Scientist: The target is a MoaD/ThiS family protein: MALRIKLFGTLAHLAKTHELNIKLEREKPIGEILREYIPNYDKLKDVIIIVNGLRVNEEFLVKEGDEIKVFPVISGG

The starting antibody Fv, numbered sequentially along each chain, is: VH: EVKLVESGPELKKPGETVKISCKASGFTLTYSLLNWVKQAPGKGLKWMGWILTYDGMTTYADDFKGRFAFSLETSASTAYLQINNLKNEDTATYFCARGLGRNTAFEYWGQGTTLTVSS VL: DIVMTQAPATLSVTPGDRVSLSCRASQSIRRSLYWYQQKSHESPRLLLKYASESLSGIPSRFSGSGSGSDFTLTINSVEPEDVGMYYCQNNYPDPDTFGGGTKLEIK

This is the structural model for those sequences.
């Protein structure tokens, strides 16, 4: 079973996929995973992270079987 | 500048319906997470839930499941809070607030809409 | 649900005092604690994020400390414009919960 991450909007373009399927050996903060797999993640102004229908911050620990959606934040500046 | 501007004060009777608006300016209401917060007179802040502007997905706090509905009019950059079958206990100031992603802090708040429900 | 408890309910101080406001969570929320100021007849304003991270535009006299379940907001030298309500908020994860607030007033 893999961790499944759906990427929306410009994030899908940056990562060149609408979905990441990642094998985890242990629970990890979602921010570490996104930083590893989304090019230039730290240069993004912000993202919205939904895990199993809940809004979370980057320190939230995720595990295989979690359903994750990540949305870009587009601001005027 | 980023701003959230709410509709004006409302005076209602029990059993009526109210629709409070929250208009965004200075940013596009795309890929935002908009929260609603209730503050009864002389009381603290109570989180009501949020709406995700991308697809309209909503979450309601337990006390606000039922008579409360969040909605969007994306073309007008406006979010709405509708309260059906108003009760006296709905008397409060209602804030919209934009909570964003990585840290989830509520960085931008509307000015609040005061709702008075009385016979 | 996680219960956020703030103390004291009211804090009366003299300008220039160093003051501390307490926020306690009923279980660990790590660093997912945010502080807000609400002046009379205004909307809340974010003061600190992640328990202690400062923000542009917020006076440096406001600082935060703590992690886990015990958190403190410190105002190093209170100014008259600091009068108002102070709320802590947990959002790790939904549902978000606010503490009951501490009223800061000047004698």
């Amino acid at each position: 079973m893999a961790l499944r991450i759906k990427l929306f909007g410009t994030l899908a373009h940056l990562a060149k996929t609408h979905e990441l399927n990642i094998k985890l050996e242990r629970e990890k903060p979602i921010g570490e995973i996104l930083r590893e797999y989304i090019p230039n993640y730290d240069k993004l102004k912000d993202v919205i992270i939904i895990v199993n229908g809940l809004r979370v911050n980057e320190e939230f620990l995720v595990k295989e079987g979690d359903e994750i959606k990540v949305f870009p934040v587009i601001s005027g500046g | 500048e980023v701003k959230l501007v709410e509709s004006g004060p409302e005076l209602k009777k029990p059993g009526e319906t109210v629709k409070i608006s929250c208009k965004a300016s200075g940013f596009t209401l795309t890929y935002s997470l908009l929260n609603w917060v209730k503050q009864a007179p002389g009381k603290g802040l109570k989180w009501m839930g949020w709406i995700l502007t991308y697809d309209g997905m909503t979450t309601y706090a337990d006390d606000f499941k039922g008579r409360f509905a969040f909605s969007l009019e994306t073309s007008a950059s406006t979010a709405y809070l509708q309260i059906n079958n108003l009760k006296n206990e709905d008397t409060a100031t209602y804030f919209c607030a934009r909570g964003l992603g990585r840290n989830t802090a509520f960085e931008y708040w509307g000015q609040g809409t005061t709702l008075t429900v009385s016979s | 649900d996680i219960v956020m408890t703030q103390a004291p309910a009211t804090l009366s101080v003299t300008p220039g005092d160093r003051v501390s406001l307490s926020c306690r969570a009923s279980q660990s929320i790590r660093r997912s604690l945010y502080w807000y100021q609400q002046k009379s007849h205004e909307s809340p304003r974010l003061l600190l994020k992640y328990a202690s991270e400062s923000l542009s535009g917020i006076p440096s006299r406001f600082s935060g400390s703590g992690s886990g379940s015990d958190f403190t907001l410190t105002i190093n030298s209170v100014e008259p414009e600091d009068v108002g309500m102070y709320y802590c908020q947990n959002n790790y994860p939904d549902p978000d919960t606010f503490g009951g607030g501490t009223k800061l007033e000047i004698k």

Colleague: The structures and effects we discuss come from a structural model, so they are plausible predictions that remain unverified.

Scientist: What does heavy G101L do in CDR-H3?

Colleague: The modelled interaction gets weaker, so the starting design remains the template. Glycine lightly touches the target's D46 and V47, while leucine only grazes D46. The extra bulk buys no packing, and the loop may need glycine's small size or flexibility.

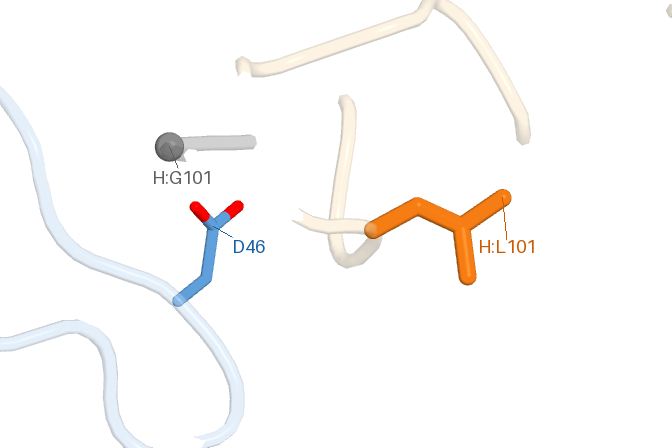
Heavy G101L beside target D46, with the old side chain gray, the new one orange and the target blue. Dashes in these pictures mark polar contacts in a single prediction; the text goes by what most predictions agree on, which may be fewer bonds.

Scientist: And heavy T30N, in CDR-H1?

Colleague: The predicted interaction is about the same, and the template stays. Threonine only brushes target I74, and asparagine has no steady partner. Heavy Y31 also loses its packing on target F71, at little apparent cost.

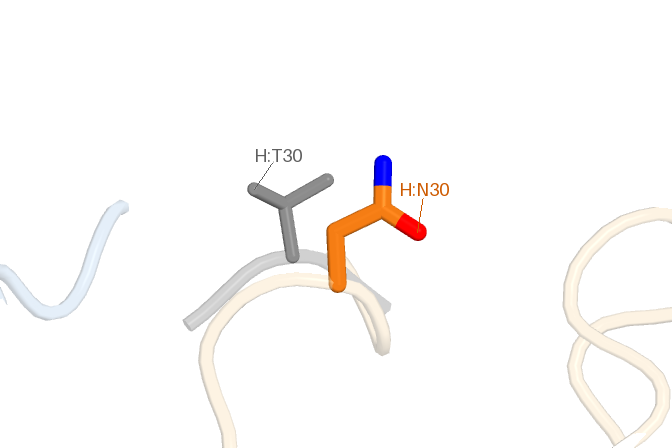
Heavy T30N, with no target residue close enough to be drawn.

Scientist: How does light Y50T fare in CDR-L2?

Colleague: It makes little difference to the modelled interaction, so we keep tyrosine. The ring rests against target N57, which the shorter threonine no longer does. Light R31's salt bridge to target E59 disappears too, suggesting neither contact is essential here.

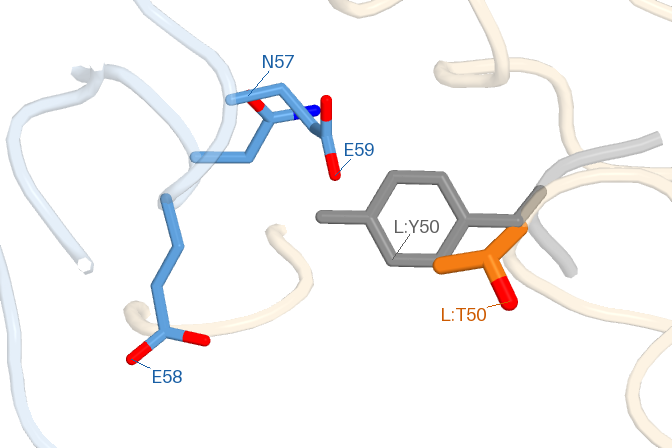
Light Y50T with target N57, E58 and E59.

Scientist: What about light Y50V?

Colleague: Again the predicted interaction holds level, and the template is unchanged. Valine also gives up the N57 contact, while heavy T59 gains a hydrogen bond to the backbone of target G53. Light position 50 seems to tolerate a small side chain, polar or not.

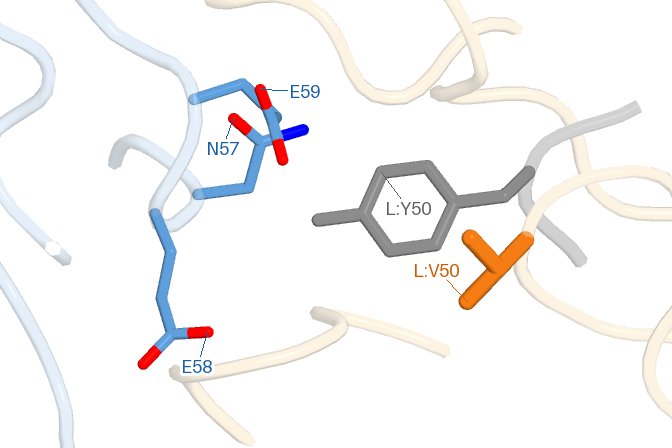
Light Y50V with target N57, E58 and E59.

Scientist: Take heavy G99A, in CDR-H3.

Colleague: The modelled interaction hardly moves, so glycine stays. It has no steady target contact, and alanine just reaches target R55. Heavy T104 gains packing on target V56, but these additions seem too minor to matter.

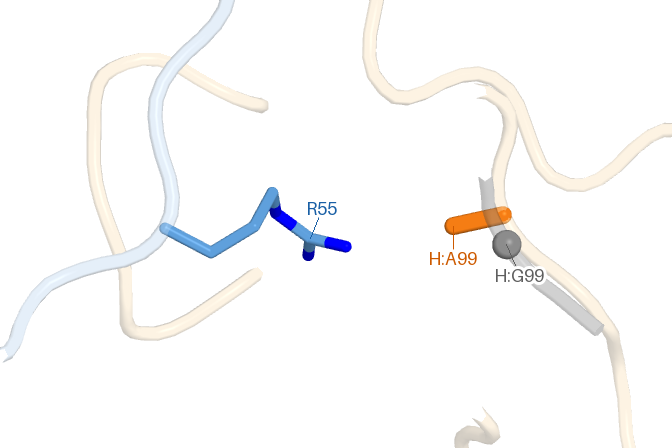
Heavy G99A near target R55.

Scientist: And heavy F106V, in the same loop?

Colleague: There is no real change in the computed interaction, and we keep the template. Phenylalanine only skims target R55, so little is lost when valine falls short of it. Heavy R102 picks up packing on target D46.

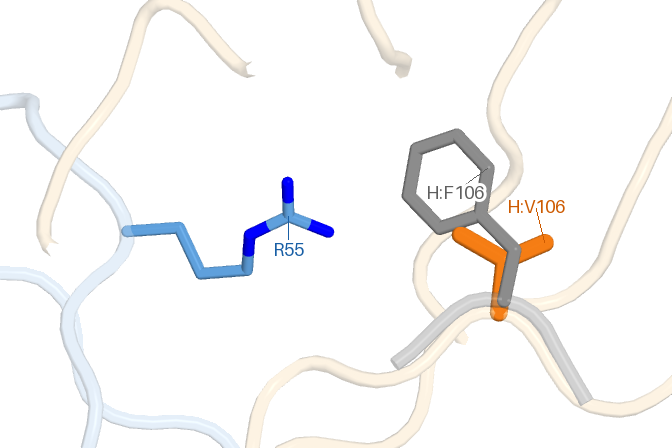
Heavy F106V near target R55.

Scientist: What happens with light P93V, in CDR-L3?

Colleague: The modelled interaction gets stronger, and this candidate becomes the template. Proline lies against target L54 and F60, and valine keeps both while adding V56. The backbone of light N91 now hydrogen-bonds to target R55, and light Y92 pairs backbone to backbone with target N57. Branched valine probably fits this hydrophobic patch better, and removing proline's ring may let the loop settle along the target.

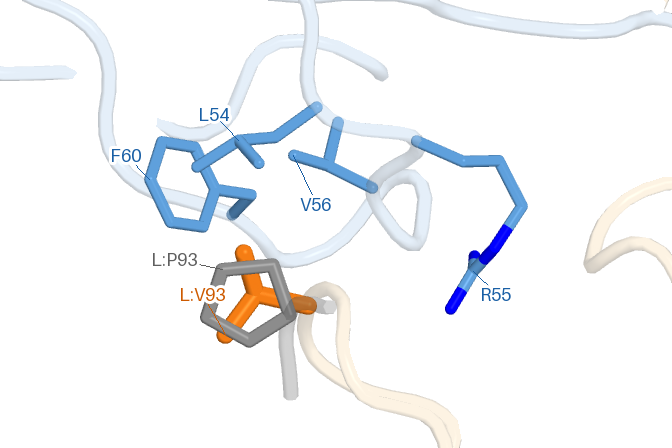
Light P93V with target L54, R55, V56 and F60.

Scientist: How about heavy R102N, in CDR-H3?

Colleague: The predicted interaction comes out much the same, so arginine stays. It packs on target Y41, hydrogen-bonds to the backbone of Y41 and L44, and forms a salt bridge with E58. Asparagine instead packs on and hydrogen-bonds to E58, and uses its own backbone to bond with D46 and V47. One polar network apparently substitutes for another.

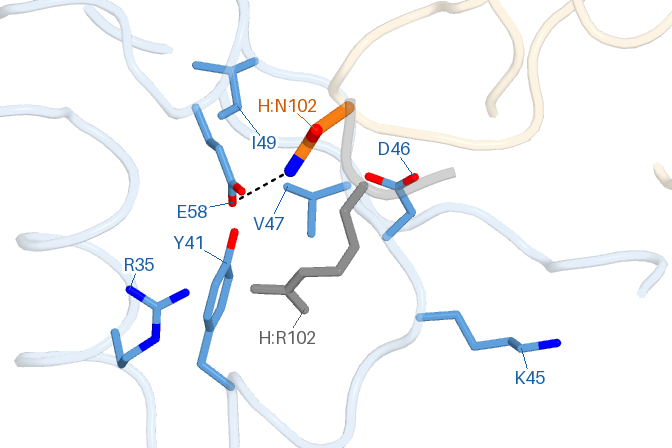
Heavy R102N with target residues including Y41, D46, V47 and E58.

Scientist: What comes of heavy G101F + light Y50F + light D94I?

Colleague: The modelled interaction gets far weaker, and the candidate is dropped. Heavy F101 loses glycine's backbone hydrogen bond to target D46, while light F50 packs on target E59 as tyrosine does. In CDR-L3, light I94 keeps the packing on target L54 and R55 and the backbone pairing with R55, but loses aspartate's salt bridge and side-chain hydrogen bond to that arginine. Bulk at heavy 101 and lost polarity at light 94 are both plausible causes, but we cannot separate them.

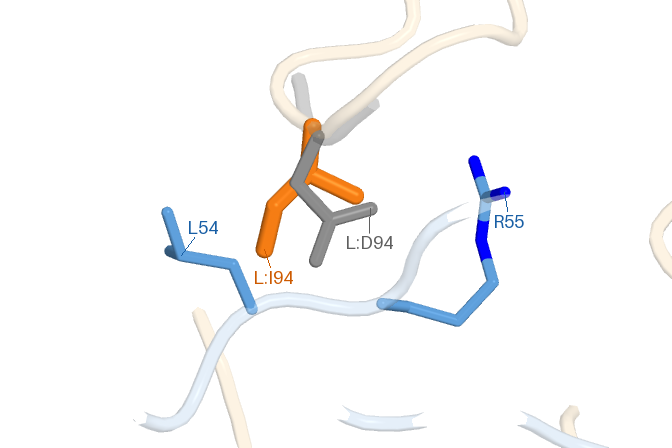
Light D94I with target L54 and R55.

Scientist: And light N91H, in CDR-L3?

Colleague: This strengthens the modelled interaction and gives us a new template. Asparagine holds target R55 only through its backbone. Histidine keeps that bond, adds a side-chain hydrogen bond and packs against the arginine, probably helped by a ring that is both flat and polar. Light Y50 also gains a hydrogen bond to target E59.

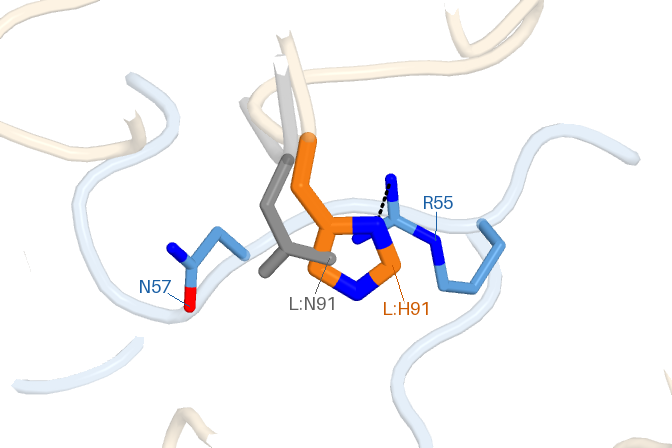
Light N91H with target R55 and N57.

Scientist: What about heavy L33E + heavy L52N + light D94S?

Colleague: The modelled interaction gets stronger, and all three mutations enter the template. In CDR-H1, heavy E33 keeps leucine's packing on target I48 and replaces its packing on R55 with a salt bridge. In CDR-H2, heavy L52 packs on target F71, whereas asparagine only grazes F71 and I48. Light S94 gives up aspartate's salt bridge and packing but keeps the hydrogen bonds to R55's backbone.

Nearby, heavy N35 gains a hydrogen bond to R55, and heavy W50 packs on I48. Heavy Y31 trades packing on target F71 and P72 for backbone pairing with I74, and light H91 loses its backbone bond to R55. Moving the negative charge to the heavy chain may suit R55, though no single mutation can take the credit.

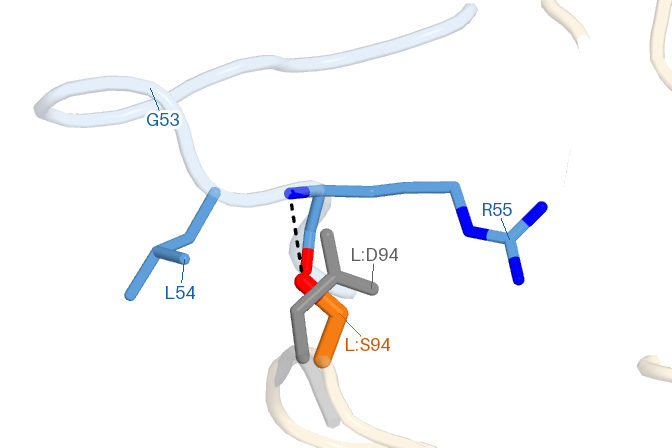
Light D94S with target G53, L54 and R55.

Scientist: How does heavy Y54P + light S94D + light D96E turn out?

Colleague: The predicted interaction weakens, so the template stands. Heavy Y54, in CDR-H2, packs on target F8, F71 and P72, and proline loses all of that. Heavy W50 also slips off target I50. Light D94 regains a salt bridge to R55 but loses serine's side-chain bond to its backbone, and light E96 keeps aspartate's salt bridge. I suspect the missing aromatic ring, although crowding acids around one arginine could contribute.

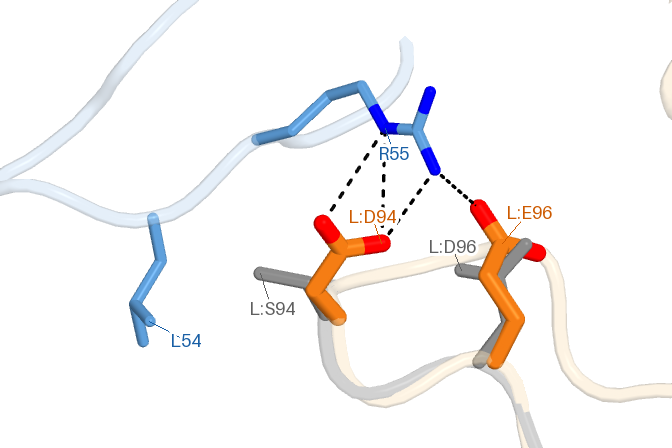
Light S94D + light D96E with target L54 and R55.

Scientist: What does heavy F106H do?

Colleague: It leaves the modelled interaction essentially unchanged, and we keep phenylalanine. Like valine, histidine loses the faint touch on target R55. Heavy R102 no longer sits near the like-charged target R35, but that brings no evident benefit.

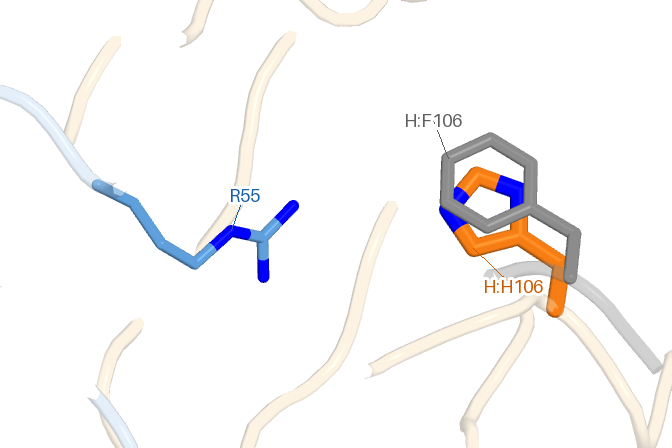
Heavy F106H near target R55.

Scientist: And heavy T28I, in CDR-H1?

Colleague: The predicted interaction is no stronger or weaker, so threonine stays. Both residues merely brush target I74 and G76, probably too lightly for added hydrophobicity to help.

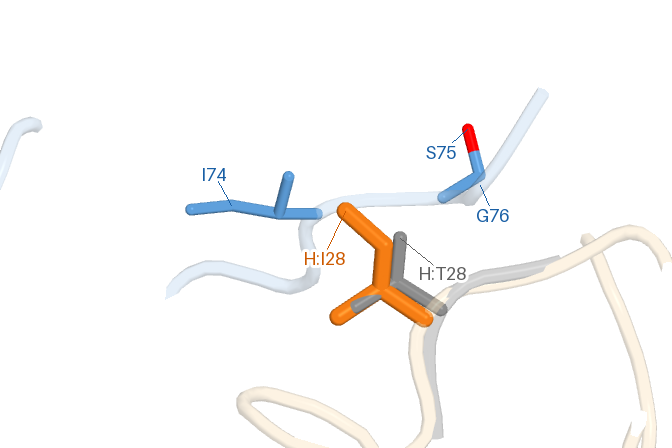
Heavy T28I with target I74, S75 and G76.

Scientist: How about light Y92S, in CDR-L3?

Colleague: The modelled interaction becomes much weaker, so we keep tyrosine. It packs on target E59 and F60 and hydrogen-bonds to the backbone of L61, while serine retains only the backbone pairing with N57. Light R30 also loses its packing on L61 and its bond to E59's backbone, and light S32 stops packing on N57. The ring seems both to grip the target and to support CDR-L1.

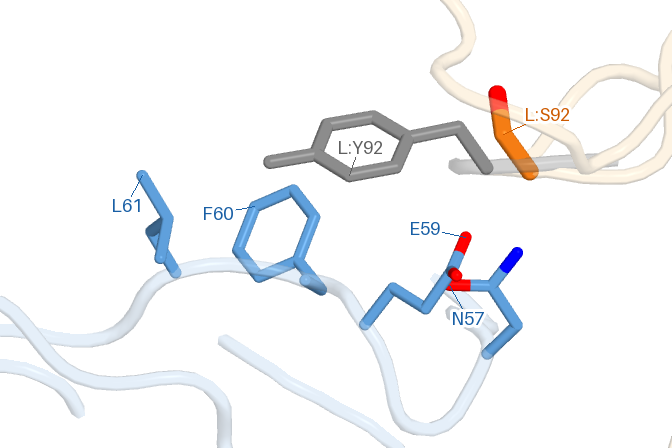
Light Y92S with target N57, E59, F60 and L61.

Scientist: What happens with heavy R102S?

Colleague: Predicted binding stays about level, and the template is retained. Here arginine forms salt bridges with target D42 and E58 and packs on Y41, K45 and D46, but lies near the positive R35. Serine instead packs on I49 and makes hydrogen bonds involving V47, I49, V56 and N57. With smaller shifts elsewhere, including heavy L100 packing on D46, the new contacts appear to compensate.

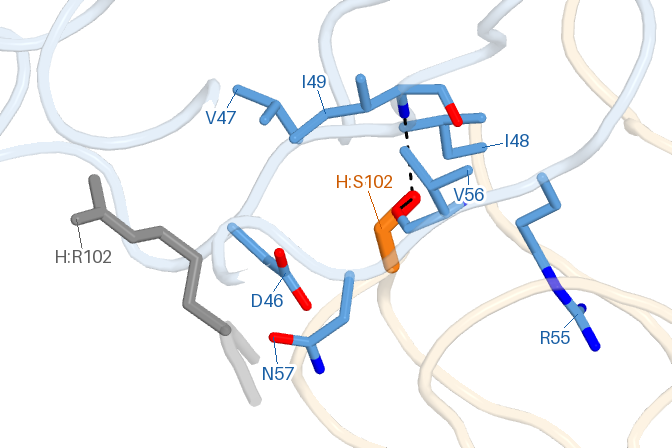
Heavy R102S with target residues including V47, I49, V56 and N57.

Scientist: And heavy Y31W, in CDR-H1?

Colleague: The modelled interaction barely changes, so tyrosine stays. Both residues pack on target I74 and pair with its backbone. The larger ring finds no new partner, and heavy E33 loses its packing on I48.

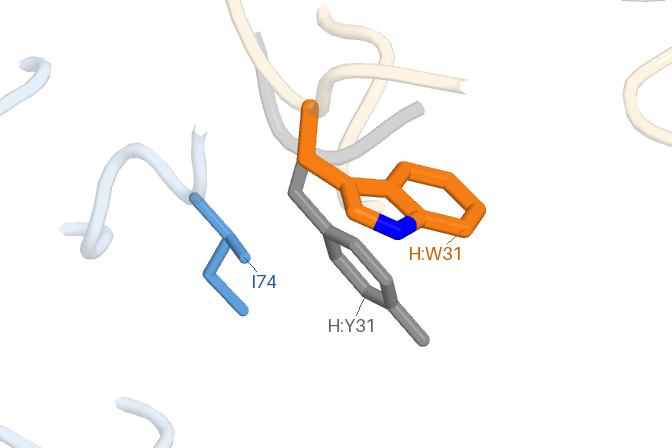
Heavy Y31W with target I74.

Scientist: Which design is best overall?

Colleague: It carries heavy L33E + L52N and light N91H + P93V + D94S. Its modelled interaction is far stronger than the starting design's, and the interface is confidently predicted: VH: EVKLVESGPELKKPGETVKISCKASGFTLTYSELNWVKQAPGKGLKWMGWINTYDGMTTYADDFKGRFAFSLETSASTAYLQINNLKNEDTATYFCARGLGRNTAFEYWGQGTTLTVSS VL: DIVMTQAPATLSVTPGDRVSLSCRASQSIRRSLYWYQQKSHESPRLLLKYASESLSGIPSRFSGSGSGSDFTLTINSVEPEDVGMYYCQNHYVSPDTFGGGTKLEIK

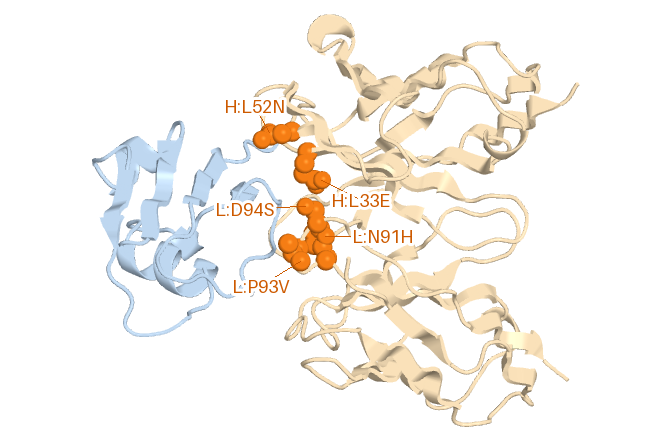
The final complex, with the target pale blue, the binder pale orange and the side chains that differ from the start as orange spheres.

Scientist: So what does this target want from a binder?

Colleague: The predictions favor a close fit along target L54 to L61. That means an aromatic side chain at light 92, tyrosine here, and a compact hydrophobic valine at light 93 against L54, V56 and F60. Target R55 suits acidic and polar partners, with heavy E33 and light D96 supplying salt bridges, and heavy N35 and light S94 hydrogen bonds. Histidine is favored at light 91, although its contacts are not steady in the final model. Light R30 and R31 complement target E59, while the rings of heavy W50 and Y54 cover the hydrophobic surface around I48, I50, F8 and F71.

Heavy 102 accepts long or short polar residues, and the mutations at heavy 28, 30, 31, 99 and 106, or light 50 alone, matter little. The predictions argue against bulk at heavy 101 and against shrinking light Y92. Less certainly, since these mutations come in combinations, they also disfavor proline at heavy 54 and a hydrophobic residue at light 94.